A binder at this site has to satisfy two kinds of chemistry at once: aromatic side chains on loops, which suit nonpolar partners, and nearby charged groups, which are costly to bury without polar ones. The target is a DUF6438 domain-containing protein from Mucilaginibacter.

Target sequence: MKYCLMFFTTLIFLAACDKQSRRNNEITKIEIATTGCFGFCQPTVVSVDSSLTYRYWGEKPYFLSSTDSGKNKKLIGYYSAKISQAYWDTLNMKLENINYKRLDTMYNYTVDDESLEVFIHYGHEVKRIRAQSGSLPNGVGEAFYYIIKSYKVVKPAPTKDTFIFESKLKPFPGSDVRDIRFPPPTKKEKED

Starting minibinder, 91 residues: MKITKEEIRRRLEEQVRRADELEKRGSESGPVIFRFPDGKRSIAVNVEDGRFLMAVRYIEDGKVYRYDPRSFKSIDELVDYIFEYYGELLE

The predicted pose of the binder on its target:
Amino acid sequence: MKYCLMFFTTLIFLAACDKQSRRNNEITKIEIATTGCFGFCQPTVVSVDSSLTYRYWGEKPYFLSSTDSGKNKKLIGYYSAKISQAYWDTLNMKLENINYKRLDTMYNYTVDDESLEVFIHYGHEVKRIRAQSGSLPNGVGEAFYYIIKSYKVVKPAPTKDTFIFESKLKPFPGSDVRDIRFPPPTKKEKED
Amino acid sequence: MKITKEEIRRRLEEQVRRADELEKRGSESGPVIFRFPDGKRSIAVNVEDGRFLMAVRYIEDGKVYRYDPRSFKSIDELVDYIFEYYGELLE
């Protein structure tokens, strides 16, 4: 009797310790899309979920920066990877620290910044946020752009697969569509 | 009302500060916009790494359909260019 009680108590402690060693993430999927802008902002979509699947798409920005090389190279096309549990926990912590459930659904006080669309799935709910990049509150913008730029840490591999993303946000038109230079008006140009 | 050279510089300097602040936070800034009274053109300026990218944007049915880009090494060159060529045309 005495040894059976000690044995059951030990098993309960081991189960409790094992349970406490795991982070309990509520978020099941994160998706952030950006339109890019006139300039160096890149149209992108990042999607990552609790299965540790990382998916990325990027398009050519309107201008390529002279510093877009090596570690700063922008990804164009479709990319994928598996991430670590530790990195998934880090992404969850970034969103939890900004209290993502309490955020507004719209931050669009600036004009002509790149647009974002954010989907955060948790339980059976989705938090959807639409924003202009310069309209995001400080800590919030830092968290979202950490996730948008996470490809620099994850270093996903190119893939021929195309992904269907949740966002329907349209990217800013590329420079190769209508990059025609016009001469400036002369100092004597008349108004009509 | 015609835009002044001082107002052009003020808007560009504000954009430099905003772009630098957003970059320090890992975020992105869009352009500053100078609008033409005809509603059919605007000048967009973006800043990165101390460089100025300017484009005259052409607008039809509320959509930008064409760009004429230029670049400048300094704010002084850009202010002078905008004022000299577009100062009598901008709001």

All structures and binding effects here are computed rather than measured. Each mutant is compared with the parent, the best design up to that point. Replacements are always in the binder, and target residues are marked as such.

## R25A+Y86I

R25, in the first helix, hydrogen-bonds to target N138 and touches target E142, while Y86 rests on target P185. Does R25A+Y86I bring stronger binding than the parent's?

Prediction: No, binding weakens. The mutant cannot be placed reliably on the target. Alanine lacks arginine's polar reach, which may contribute, but either replacement could be responsible.

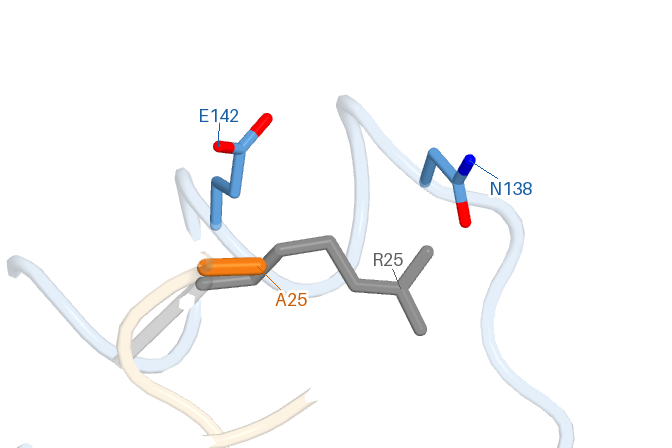
R25A laid onto the parent's pose, with the old side chain gray, the new one orange, and target N138 and E142 blue. Only one of the repeated predictions is pictured each time, with dashes for its possible hydrogen bonds; some don't hold up in repeat predictions, and the text doesn't count them.

## A44Q+E48K

On the second strand, A44 touches target F38, and E48 meets target F40 and hydrogen-bonds to target S65. Is binding weaker or stronger with A44Q+E48K?

Prediction: Neither, so the parent stays. Both new side chains keep the same neighbours, and binder D49 takes over the hydrogen bond, perhaps compensating.

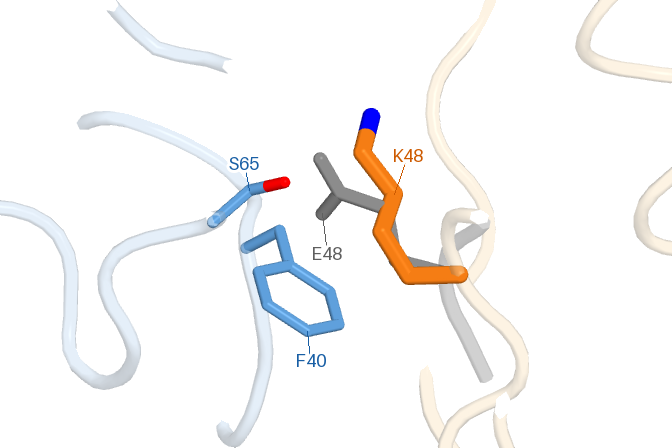
E48K beside target F40 and S65.

## E48F+D68L

E48 contacts target F40 and S65. D68, on the fourth strand, lies against target R181 and F182, hydrogen-bonding to the latter's backbone. Does E48F+D68L help or harm binding?

Prediction: It harms. No dependable arrangement emerges. Neither new side chain can form its predecessor's hydrogen bond, a plausible cost.

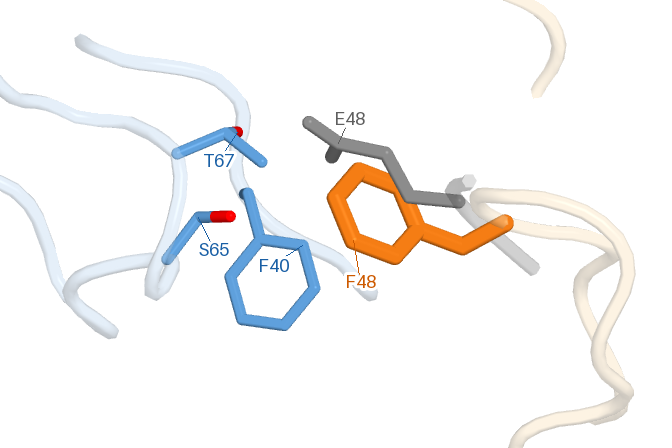
E48F near target F40, S65 and T67.

## G26D+L53Q

The backbone of loop residue G26 hydrogen-bonds to target K149, and L53, on the third strand, touches target F40 and F63. Does G26D+L53Q strengthen binding?

Prediction: No, it weakens, and the binder's placement is uncertain. The loop may need glycine's flexibility, or glutamine may suit the aromatic rings less well than leucine.

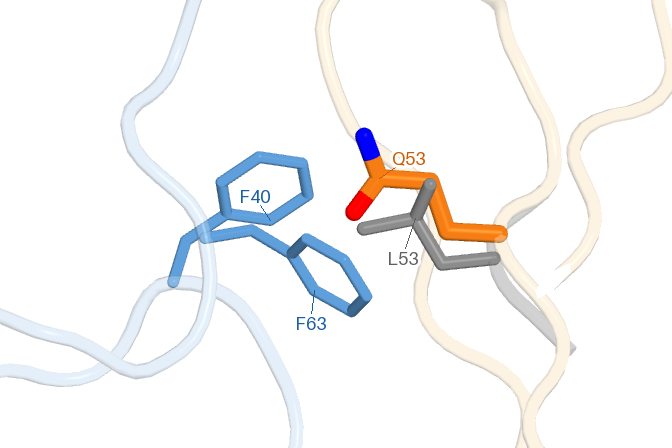
L53Q overlaid on the parent's pose, by target F40 and F63.

## Y67V+Y85V

Y67, on the fourth strand, sits among target F38, Y62 and F172. Y85, in the second helix, covers target P184 and P185. Weaker or stronger with Y67V+Y85V?

Prediction: Neither. V67 keeps target F38 and gains a backbone hydrogen bond with target R181, possibly offsetting the loss of Y85's contacts.

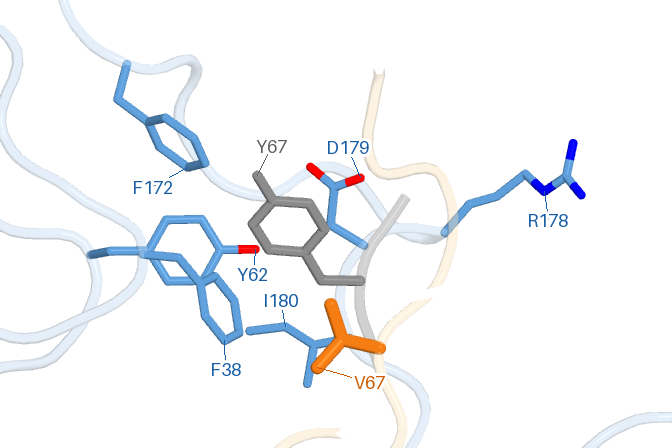
Y67V among target F38, Y62, F172 and I180.

## R25K+Y67F

R25 engages target N138 and E142, and Y67 meets the aromatic cluster around target F38. Is R25K+Y67F a help or a harm?

Prediction: Neither, really. K25 retains both partners, while F67 leaves the cluster for target F182. Both replacements are chemically conservative, which may explain the even result.

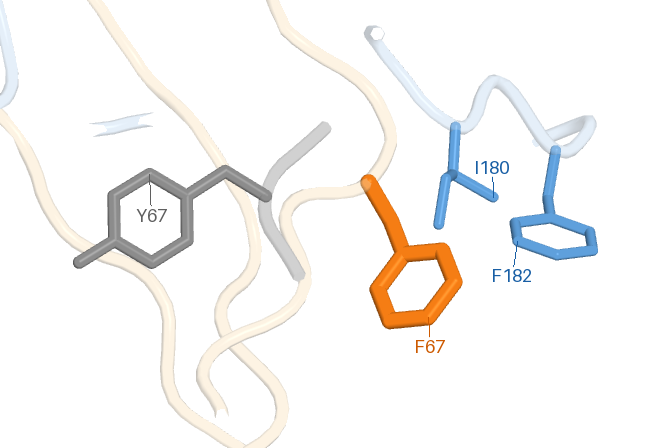
Y67F near target I180 and F182, with the parent laid onto the mutant's pose.

## R18M+Y67F

R18, in the first helix, forms a salt bridge with target D113, and Y67 touches target F38, Y62 and F172. Does R18M+Y67F bind more strongly than the parent?

Prediction: No, more weakly, and without a trustworthy pose. Methionine cannot form the salt bridge, a possible cause since Y67F is tolerated alongside R25K, though R18M is not tested alone.

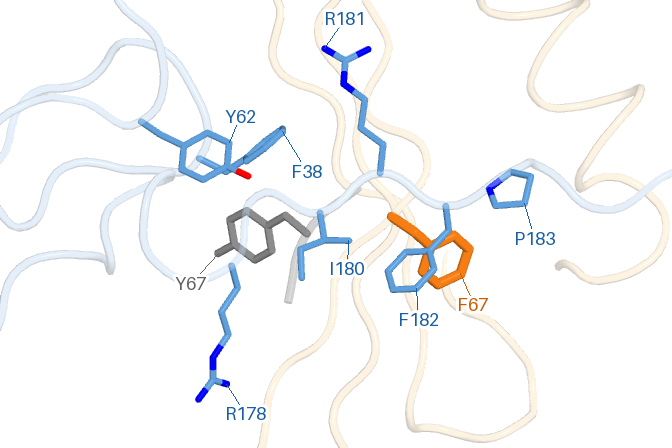
Y67F superimposed on the parent's pose, near target F38, Y62 and F182.

## Y67L+P69A

Y67 lies against target F38, Y62 and F172, and nearby P69 against target F63. Is the binder weaker or stronger with Y67L+P69A?

Prediction: Much stronger, and this becomes the parent. L67 nestles among target F38, Y62, V177 and I180, and its backbone hydrogen-bonds to target D179 and R181. A69 also bonds to the backbone of target R181 and touches target F182. Proline lacks a backbone NH, so removing it may allow strand-like pairing while leucine fills a nonpolar hollow. The gain belongs to the two together.

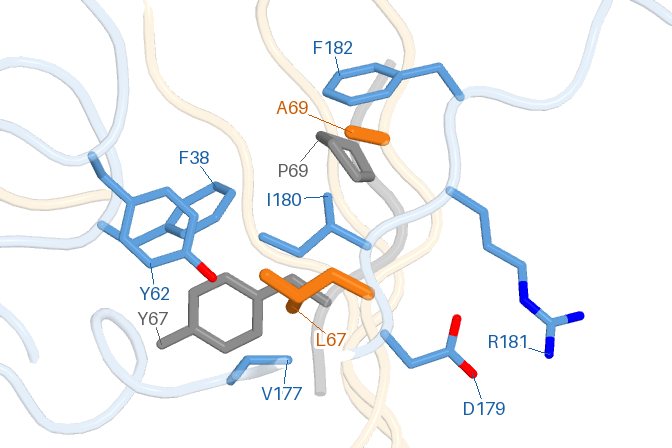
Y67L+P69A with target F38, Y62, V177 and D179 through F182.

## G30L+E48N

Loop residue G30 hydrogen-bonds through its backbone to target D113, and E48 meets target F40 and S65. Does G30L+E48N help or harm?

Prediction: It harms greatly, leaving no reliable placement. Leucine may crowd a closely fitting loop, and the shorter asparagine may not reach glutamate's partners.

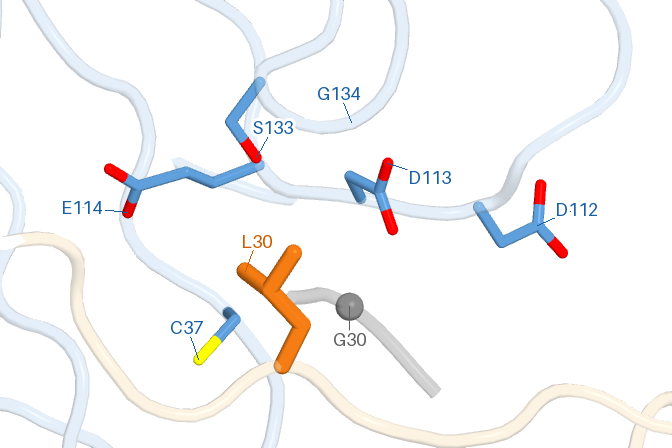
G30L near target C37, D112, D113 and E114.

## R18V+V64A

R18 pairs with target D113, and V64, on the fourth strand, touches target V177. Does R18V+V64A produce stronger binding?

Prediction: No, binding is far weaker, and its geometry is unresolved. Both mutants lacking R18 fare badly, suggesting its salt bridge matters, although trimming V64 may also cost nonpolar contact.

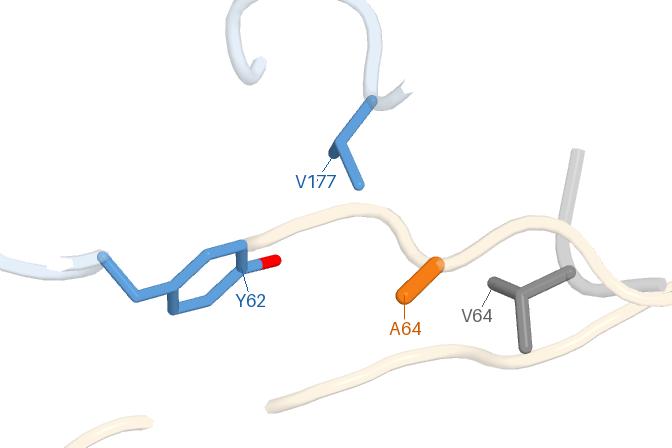
V64A beside target Y62 and V177.

## N46S+L53K

N46, on the second strand, hydrogen-bonds to the backbone of target F38, and L53 leans on target F40 and F63. Weaker or stronger with N46S+L53K?

Prediction: Weaker. Those contacts survive, so they do not explain the decline. Placing lysine's charge against aromatic rings may be costly, and binder E48 also loses its hydrogen bond to target S65.

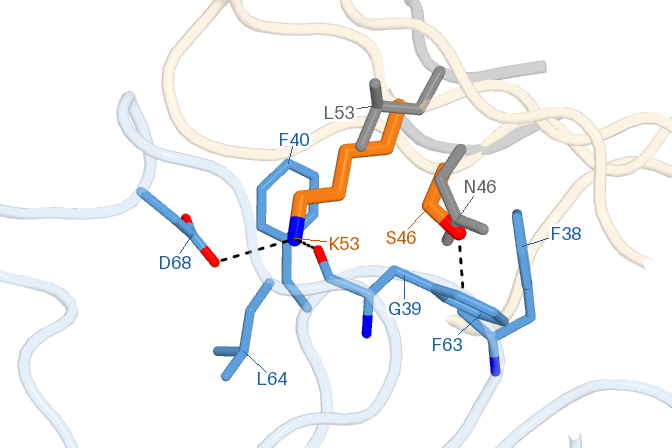
N46S+L53K near target F38, G39, F40 and F63.

## S27M+D68T

Loop residue S27 touches target Y145, and D68 now lies against target P183. Does S27M+D68T help or hurt binding?

Prediction: It helps, and both replacements carry forward. M27 reaches target L136 and G141 as well as target Y145, and binder R25 gains a salt bridge with target E142. T68 has no lasting partner. Methionine plausibly covers nonpolar surface that serine cannot, though its effect is not separated from threonine's.

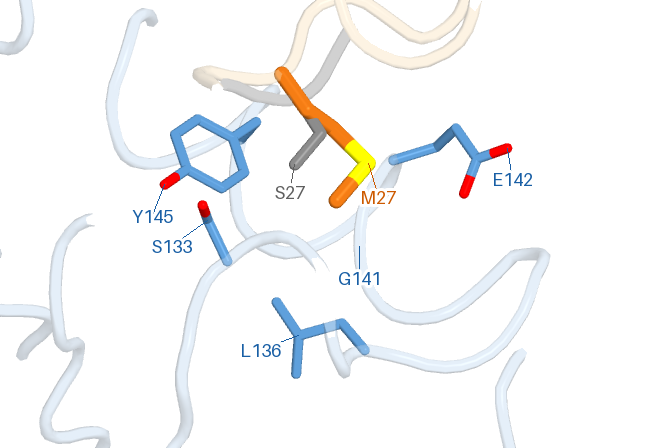
S27M among target L136, G141, E142 and Y145.

## R57A+Y86W

R57, on the third strand, touches target F38, while Y86 has no consistent contact in this parent. Does R57A+Y86W tighten binding?

Prediction: No, binding roughly matches the parent's. A57 still meets target F38, and W86 reaches target P185. Arginine's length may be dispensable here, or the two effects may cancel.

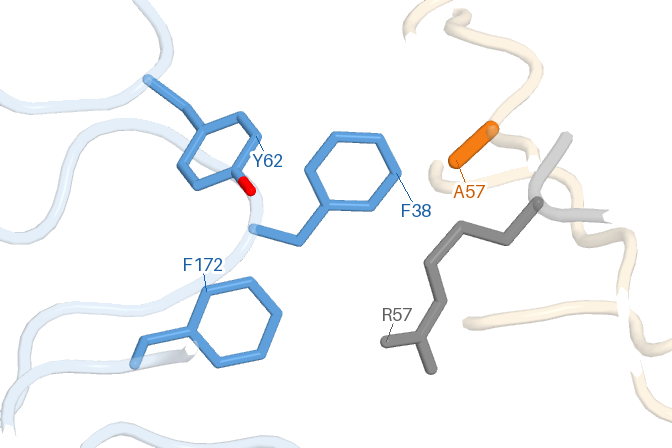
R57A by target F38, Y62 and F172.

## Y58T+E84Q

Y58, on the third strand, has no regular target partner, and E84, in the second helix, forms a salt bridge with target K187. Is binding weaker or stronger with Y58T+E84Q?

Prediction: Weaker. Neither new residue holds the target, and the binder shifts, parting E28 from target C41 and L53 from target F63. The lost charge pair may matter, or Y58 may support the binder's own fold.

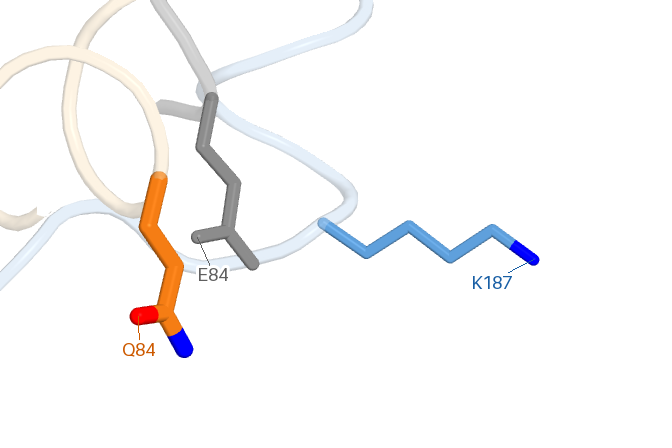
E84Q with target K187.

## L67F+L89D

L67 contacts target F38, Y62 and V177, and L89, in the second helix, touches target E191. Does L67F+L89D help or harm?

Prediction: It helps, and both replacements are kept. F67 retains leucine's partners and adds target F63 and I180, while D89 makes no persistent contact. The larger ring may fill the hollow better. Earlier mutants with F67 show no predicted gain, so any benefit may depend on intervening changes such as P69A, or come from L89D.

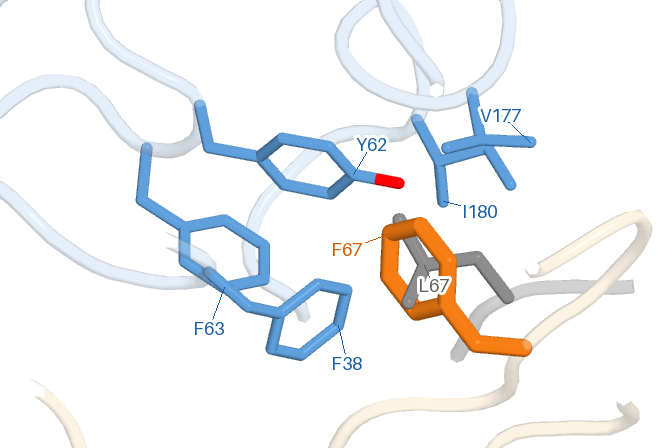
L67F among target F38, Y62, F63, V177 and I180.

## The resulting design

The best design carries S27M+Y67F+D68T+P69A+L89D relative to the start. It is predicted to bind far better, with a confidently modelled interface.

Final sequence: MKITKEEIRRRLEEQVRRADELEKRGMESGPVIFRFPDGKRSIAVNVEDGRFLMAVRYIEDGKVYRFTARSFKSIDELVDYIFEYYGEDLE

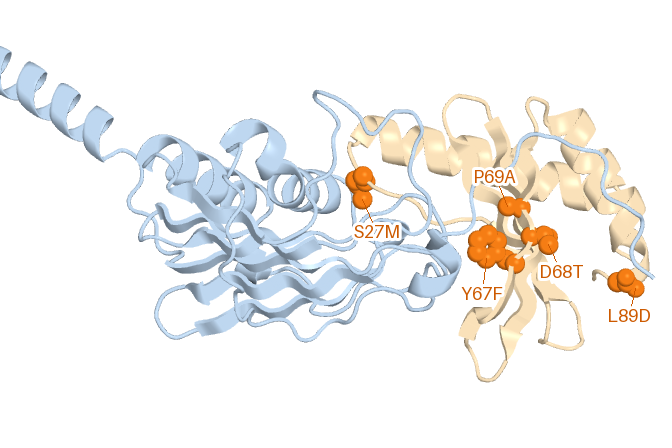
The final complex, with the target pale blue, the binder pale orange and side chains that differ from the start as orange spheres.

## What does this target want?

The predictions favor nonpolar cover for the target's aromatic loops. Binder P31, A44, A55 and R57 surround target F38, and L53 meets target F63. Position 67 does best as leucine or phenylalanine in designs with alanine at 69. At a second patch, around target L136 and Y145, they favor methionine at 27, tested together with threonine at 68.

They also favor keeping the polar partners. Binder R18 and R35 offer positive charges to target D113 and D112, E28 offers a negative one to target K149, and arginine or lysine at 25 reaches target N138 and E142. Binder N46 and E48 supply hydrogen bonds beside the aromatic patch.

Because replacements come in pairs, the cautions are inferences. The predictions argue against removing the charge at 18 or 84, enlarging the loop glycines at 26 and 30, cutting position 25 to alanine, or putting a polar or charged side chain at 53.